The site on this HIT family protein from the Parcubacteria group posed a mixed chemical problem. Isoleucine, proline and alanine side chains offered nonpolar surface, but much of it lay in loops, among acidic residues and histidines. A binder had to cover the nonpolar patches without leaving nearby polar groups deprived of both water and a partner.

Target sequence: MASNTKEPVHEKREECIFCAIAARSIPAEVVYEDENIIAFLDIHPHAPAHTVVIPKTHAATLLDLPEKDLQPLFTAVKKITRALLAAVAADGMTIGINHGKAAGQAIPHLHVHLMPRFRGDGGGSLHSVVRNVPQEPLEKLAARVRESLQSLS

Starting nanobody (VHH) sequence: QVQLQESGGGLVQAGGSLRLSCAASGQIFDIFAIGWFRQAPGKEREFVALILLINDKTYYADSVQGRFTISRDNAETTVYLQMNSLKPEDTAVYYCAAIYMGTVSPGSKSFYWGQGTQVTVSS

A model of the two together, with the target as the first chain:
Amino acid sequence: MASNTKEPVHEKREECIFCAIAARSIPAEVVYEDENIIAFLDIHPHAPAHTVVIPKTHAATLLDLPEKDLQPLFTAVKKITRALLAAVAADGMTIGINHGKAAGQAIPHLHVHLMPRFRGDGGGSLHSVVRNVPQEPLEKLAARVRESLQSLS
Amino acid sequence: QVQLQESGGGLVQAGGSLRLSCAASGQIFDIFAIGWFRQAPGKEREFVALILLINDKTYYADSVQGRFTISRDNAETTVYLQMNSLKPEDTAVYYCAAIYMGTVSPGSKSFYWGQGTQVTVSS
């Protein structure tokens, strides 16, 4: 009996390697997949079981991801984090997104890094990723951010 | 930009062998992987084989596992697909692809394709 059931329709780009992985048209070490999300091992890992979690729909950054896909993404991140902590007996997890070229985003398809951490692993925290101490008082910066948020509504 | 030149296609009897070549030139730095894909008439292009240039790890589609071998010449950026025990179902246009990771610029591509080479396997 031939199946006429179609997979959910997601926006994709033929020239995007992560879209190709989500469509299963190139191989990856997939560890999780549901209707909206796929996750696979990073092949340039910075930690044991370093995992990348992506939406199947193509969105270059978090700002491009449709609202409806936000909950599925972070629900999957939570589930996969629990599984990774158990699978490799990690002491913690670094969870992060590089947003844009200036932050080191290499592939223009939103991806969340999950990097298992171990006592003594030589890694740092998010505080060590960026060193650009502000020159303005926090009060002034906060006011500007609040004004910017107000103008979006 | 990378240029890819495929060669080695042709007509062969079932059970026979062919070796495809993909010579890469131009922007060959930072190529993450080189692979082979194929497209049969009326079908979508499908993955065949892949070799990672950092460590020579190889991957194969289930339909070709054990019959096809991807390899490369470390002196030149040339990747080969040795196709043994060929079947009529292997008839397709075979495309070489260079796959990049680590580029973010708008308009940048992860995949660059060759022109394709026809492989025809007769019964």

All structures and binding outcomes described here were predictions, with no experimental measurements behind them. Numbering runs sequentially along each chain and follows no antibody scheme. Target residues are labelled as such, and all others belong to the binder.

In the starting model, the nanobody's third binding loop, CDR3, lay against target Glu15 to Ile17 and reached target Ala106 and Ile107. Framework and CDR2 residues covered target Ile26 and Pro27, while CDR1 and CDR2 met target Ile43. A script made each candidate from the template, the best design up to that point.

## Candidate 1: F111S

The CDR3 swap F111S was predicted to be deleterious. Phe111 had rested against target Ile17, Ala20 and Ile26, a nonpolar cluster well suited to an aromatic ring. The candidate could not be placed reliably on the target, but a small, polar serine would probably have left that cluster uncovered. The starting design remained the template.

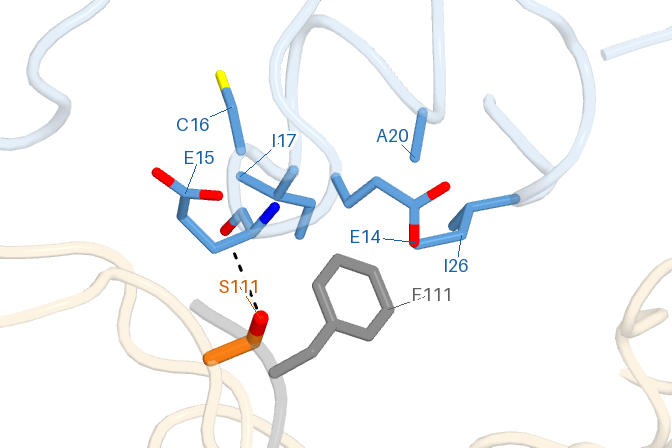
F111S, with the old side chain in gray, the new one in orange and target residues, including Ile17, Ala20 and Ile26, in blue. Dashes in these pictures mark polar contacts in a single prediction; the text follows the consensus of the predictions, so the two can differ.

## Candidate 2: G102L, V104Y and F111Y

Combining G102L, V104Y and F111Y in CDR3 reduced predicted binding. In the template, Gly102 grazed target Ala106 and Ile107, Val104 contacted target Ala106, and Phe111 covered its nonpolar cluster. All three swaps added bulk, so crowding was plausible, but no dependable complex emerged and no single swap could be blamed.

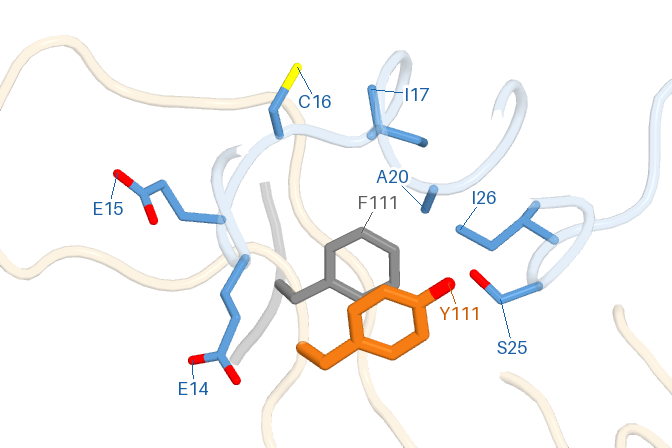
F111Y beside target Glu15, Ile17, Ala20 and Ile26.

## Candidate 3: F32L, L52F and I99S

The candidate carrying F32L, L52F and I99S, one swap in each CDR, came out behind in the prediction. Phe32 had touched target Ile43 and His44, Leu52 target Ile43, and Ile99 target Ile17. Reshaping two nonpolar contacts and making the third polar may have loosened the fit, although the new arrangement was uncertain and the effects were inseparable.

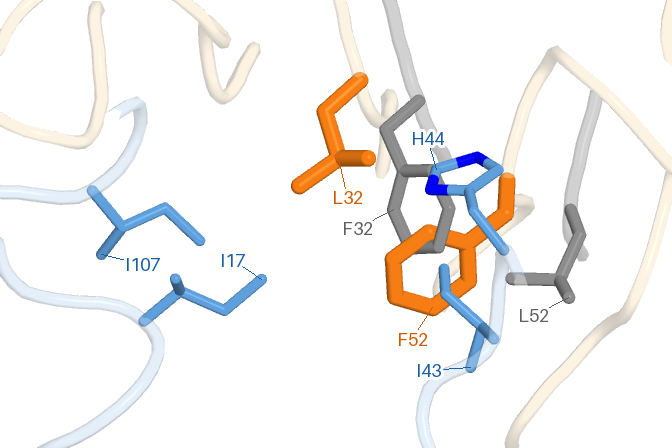
F32L and L52F with target Ile17, Ile43, His44 and Ile107.

## Candidate 4: Y59S

Y59S in CDR2 was expected to hurt. Tyr59 had leaned on target Pro27, a commonly favorable pairing of an aromatic ring with proline. Serine kept a hydroxyl but lacked the ring and its reach. That loss was a likely cause, though there was no trustworthy pose to check it against.

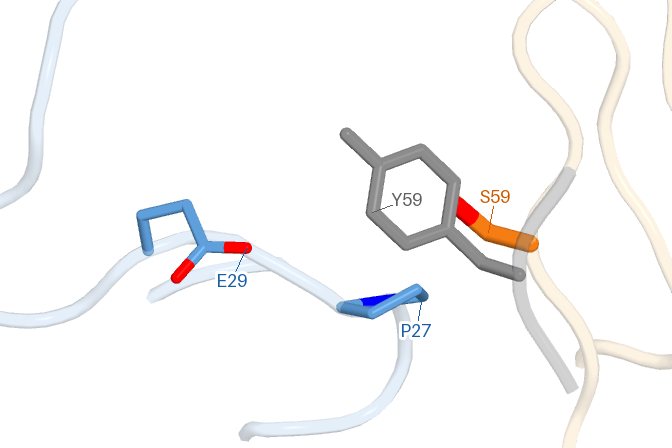
Y59S near target Pro27 and Glu29.

## Candidate 5: L52S

Predicted binding was reduced by L52S in CDR2. Leu52 had met target Ile43, hydrocarbon against hydrocarbon. The candidate's position on the target was unresolved, but serine was presumably too short and polar to replace that contact.

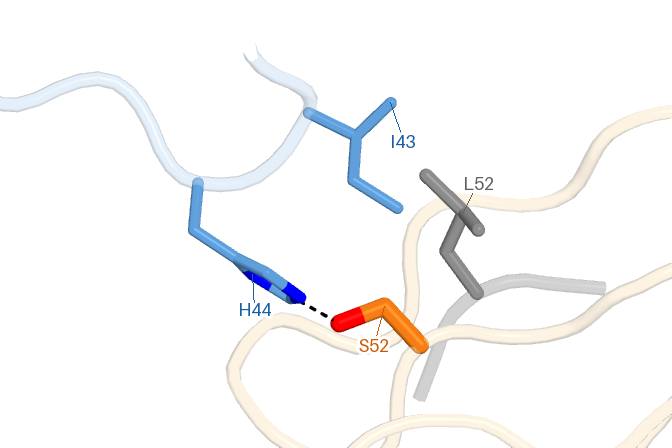
L52S beside target Ile43 and His44.

## Candidate 6: S110G

S110G in CDR3 was predicted to be deleterious. Ser110 had hydrogen-bonded to the backbone of target Glu15 and Ile17, formed a main-chain hydrogen bond with target Glu15, and nestled against target Cys16 and Ile17. Glycine removed the hydroxyl and gave the backbone more freedom, either of which could have weakened this attachment. No reliable pose distinguished the two explanations.

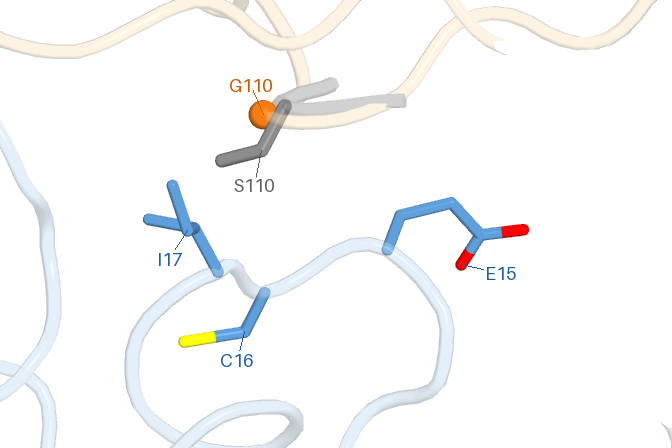
S110G with target Glu15, Cys16 and Ile17.

## Candidate 7: L52T

With L52T, the nanobody came out behind in the prediction and had no well-defined placement. Threonine offered one more methyl group than serine but was still polar and shorter than leucine. Together, the two single swaps suggested that target Ile43 needed a longer nonpolar partner at this position.

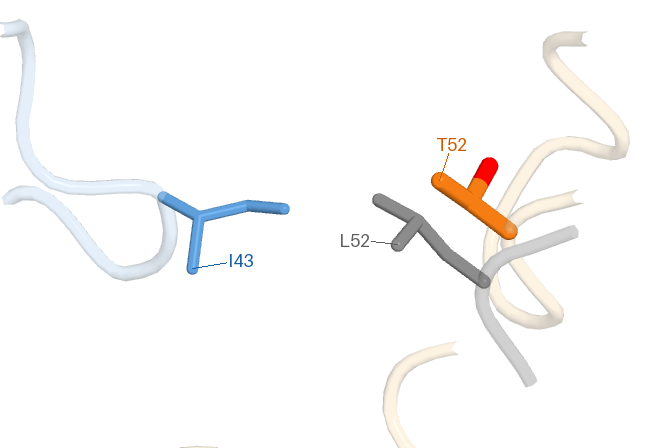
L52T next to target Ile43.

## Candidate 8: L52W, Y59M and S110I

Together, L52W, Y59M and S110I were expected to hurt. They enlarged the side chain facing target Ile43, removed the ring over target Pro27, and took away the hydroxyl beside the backbone of target Glu15 and Ile17. The modelled complex was too uncertain to assign a cause, but uniformly hydrophobic replacements were evidently not enough.

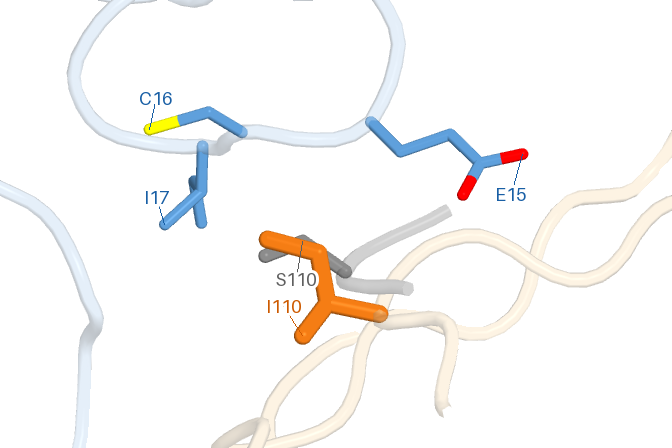
S110I alongside target Glu15, Cys16 and Ile17.

## Candidate 9: Y59N, K109H and S110V

The combination of Y59N, K109H and S110V reduced predicted binding. Lys109 in CDR3 had formed a salt bridge with target Glu15, which histidine, mostly uncharged at neutral pH, would be unlikely to preserve. The Tyr59 ring and Ser110 hydroxyl were also removed. Without a credible pose, any of these could have been responsible. The starting design was still the template.

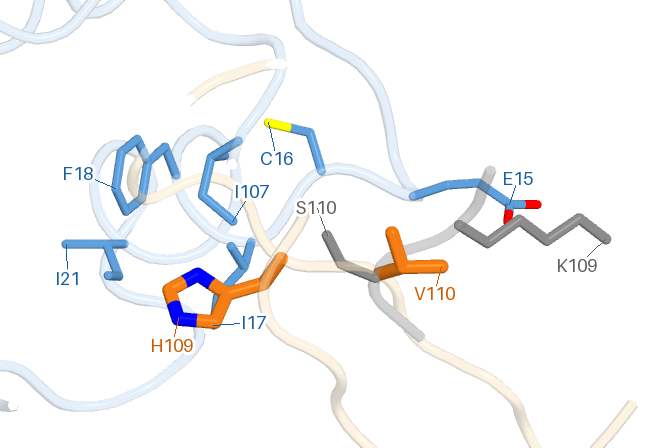
S110V and K109H laid onto the earlier design's pose, near target Glu15, Cys16, Ile17 and Phe18.

## Candidate 10: I31R, I99L and Y100F

I31R in CDR1, with I99L and Y100F in CDR3, was predicted to be beneficial. Ile31 had made no consistent contact, whereas Arg31 lay against target His44, perhaps because of its longer reach. Leu99 kept the contact with target Ile17 and added target Ile26, suggesting that its different branching suited this nonpolar patch. Phe100 brushed target Ile17 and Ala106, where Tyr100 had lacked a stable partner.

The whole nanobody also shifted. Asp30 gained a backbone hydrogen bond to target His44, Tyr59 a hydrogen bond to target Glu29, and Met101 a contact with target Ile43. Phe32 left target Ile43 and His44, and Lys109 lost its packing against target Glu15. The gain could not be credited to one swap, and all three entered the new template.

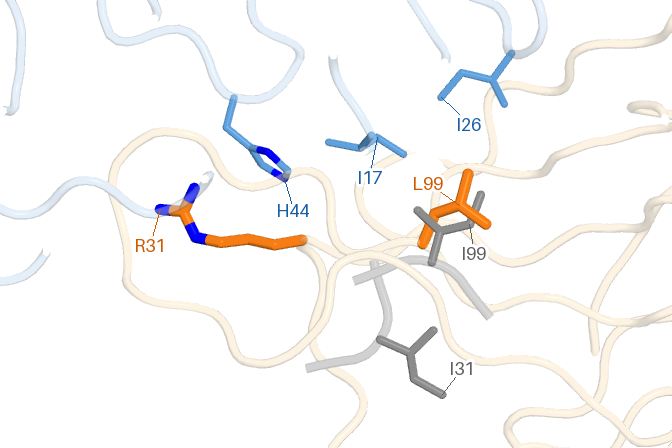
I99L and I31R with target Ile17, Ile26 and His44.

## Candidate 11: I54R, L99V and T103L

Predicted binding was sharply reduced by I54R, L99V and T103L. In the new template, Ile54 of CDR2 contacted target His44, and Leu99 spanned target Ile17 and Ile26. Thr103 of CDR3 touched target Phe18 and Asp42, hydrogen-bonded to that aspartate, and made a backbone hydrogen bond to target His111.

Leucine had no hydroxyl to offer the carboxylate, valine shortened position 99, and arginine added charge at position 54. Each was a possible cause, but no convincing complex was obtained.

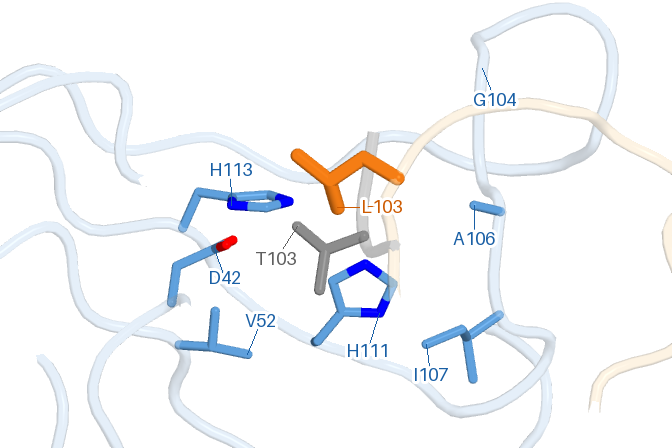
T103L laid onto the earlier design's pose, among target Asp42, Val52, His111 and His113.

## Candidate 12: S110I

On its own, S110I came out far behind in the prediction, with no reliable pose. Ser110 only skimmed target Glu15 and Ile17 in this template, so its contacts did not explain the size of the loss. A bulky, branched side chain may have crowded the target backbone or distorted CDR3.

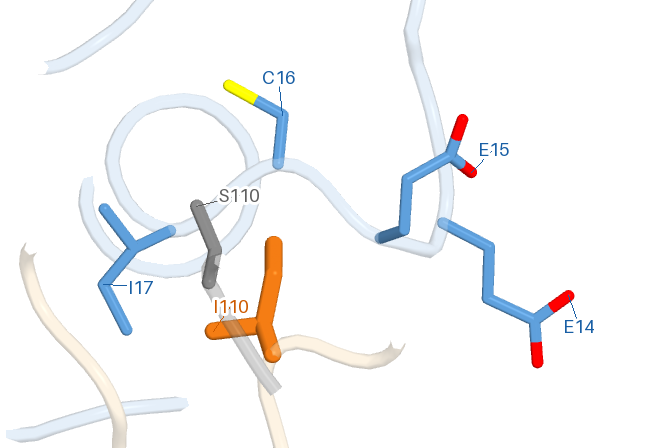
S110I near target Glu14, Glu15, Cys16 and Ile17.

## Candidate 13: F111K

F111K was expected to hurt severely. Since the shift, Phe111 had lain along target Glu15, Cys16 and Ile17. Lysine could in principle have paired with the glutamate, yet no settled placement emerged. As with serine, losing the broad nonpolar ring beside target Ile17 was a likely explanation.

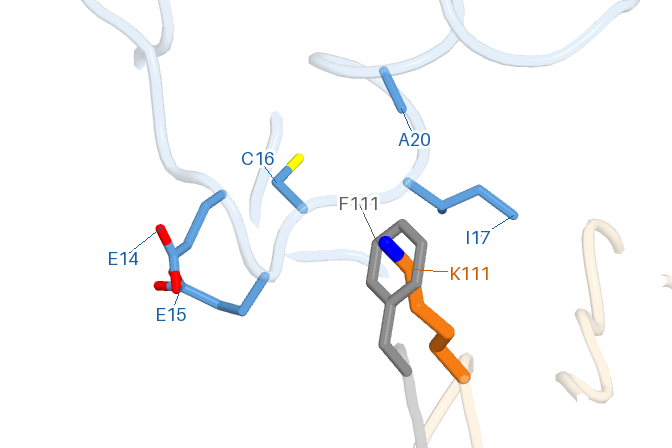
F111K with target Glu15, Cys16, Ile17 and Ala20.

## Candidate 14: G107P

G107P in CDR3 improved predicted binding. Gly107 had made glancing contact with target Ala106, and Pro107 had no persistent contact at all. Its neighbor Pro106 settled against target Ala106, while Thr103 lost its contact with target Phe18 and its backbone hydrogen bond to target His111. These exchanges did not readily explain the gain, but proline restricts the backbone and may have favored a useful loop shape. The swap joined the template.

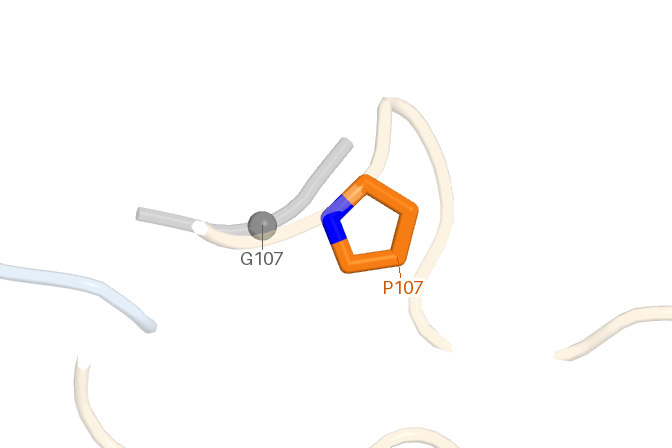
G107P, with no target residue close enough to be drawn.

## Candidate 15: Y59H

Y59H was predicted to be deleterious. Tyr59 had contacted target Pro27 and Glu29 and hydrogen-bonded to the glutamate. His59 retained only the proline contact, probably because it was too short to reach the carboxylate. A new salt bridge from Lys57 to target Glu29 and a contact between Ser110 and target Ile17 did not compensate, and tyrosine was kept.

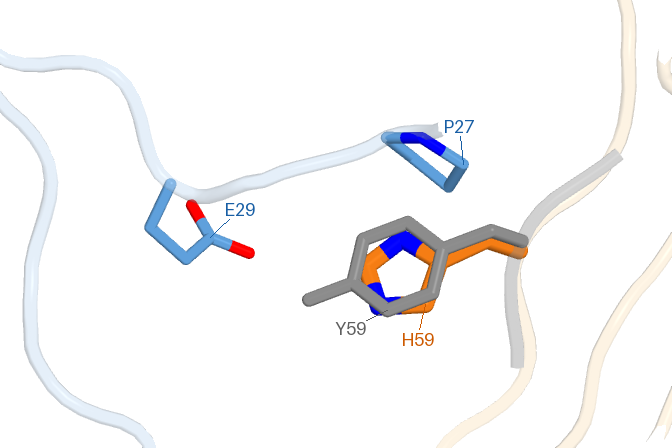
Y59H beside target Pro27 and Glu29.

## Candidate 16: S105G

The CDR3 swap S105G came out far ahead in the prediction. Ser105 had no lasting contact, and Gly105 only lightly touched target Gly104 and Ala106. Around it, Phe100 and Pro107 came to rest on target Ala106, and Thr103 packed against target Asp42. Pro106 left target Ala106, and Phe111 left target Cys16. Glycine's small size or backbone freedom may have let the loop seat more closely. This candidate became the template.

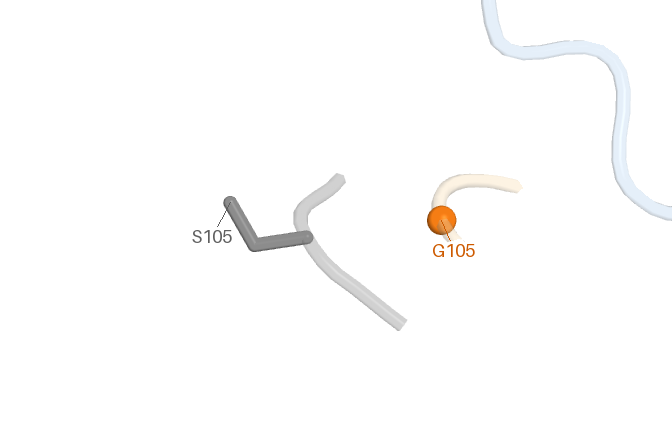
S105G, with no target residue near enough to appear.

## Candidate 17: G105V

G105V was predicted to be strongly deleterious. Val105 still grazed target Ala106, but Phe100 and Pro107 lost their hold on that residue as Pro106 returned to it. Thr103 also lost its packing against target Asp42. This reversal of the contacts gained with glycine supported the inference that a side chain at position 105 hindered the loop's fit. Gly105 was retained.

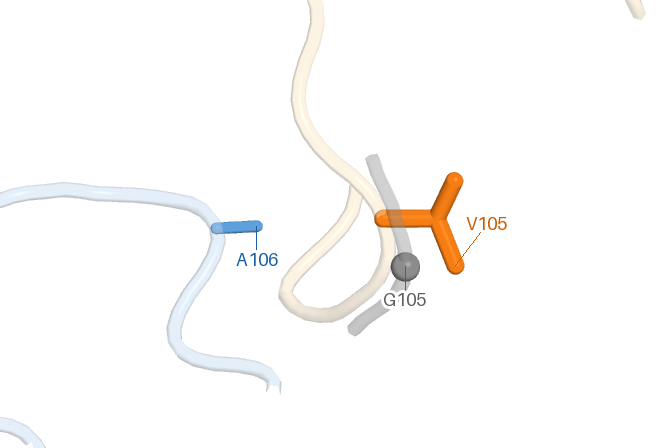
G105V next to target Ala106.

## Overall design and site preferences

Candidate 16 was the best design, carrying I31R, I99L, Y100F, S105G and G107P. Its predicted binding was greatly improved over the start, and its interface was modelled with confidence.

Final sequence: QVQLQESGGGLVQAGGSLRLSCAASGQIFDRFAIGWFRQAPGKEREFVALILLINDKTYYADSVQGRFTISRDNAETTVYLQMNSLKPEDTAVYYCAALFMGTVGPPSKSFYWGQGTQVTVSS

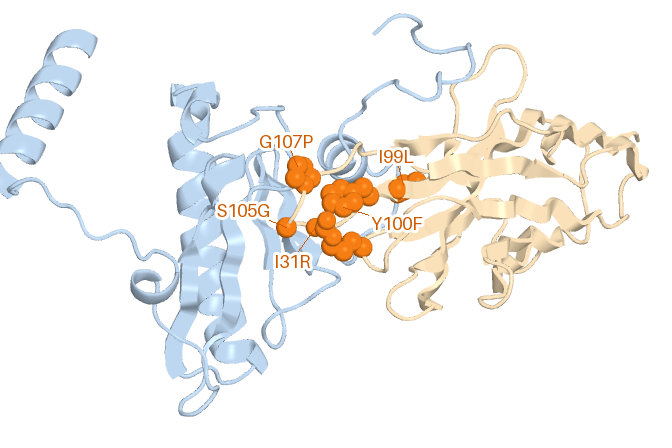
The whole final complex, with the target in pale blue, the binder in pale orange and side chains that differ from the start as orange spheres.

The predictions favored well-fitted hydrophobic side chains over the target's nonpolar patches. Leu99 and Phe111 covered target Ile17, Phe37 and Leu99 met target Ile26, Phe47, Leu50 and Tyr59 contacted target Pro27, and Leu52 and Met101 faced target Ile43. Arg31 and Ile54 lay against target His44, which also formed a backbone hydrogen bond with Asp30.

For other polar groups, the favored model supplied hydroxyls: Tyr59 for target Glu29, Thr103 for target Asp42, and Ser110 for the backbone of target Glu15 and Ile17. The predictions also favored glycine at position 105 and proline at 107, apparently for a CDR3 shape that brought Phe100 and Pro107 onto target Ala106.

Single swaps argued against small polar residues at position 52, serine or histidine at 59, serine or valine at 105, glycine or isoleucine at 110, and serine or lysine at 111. Preferences at positions 31, 99, 100 and 103 were less certain because these changed only in combination. Overall, the predictions favored keeping the nonpolar contacts and hydroxyl partners intact while adjusting the loop that presented them.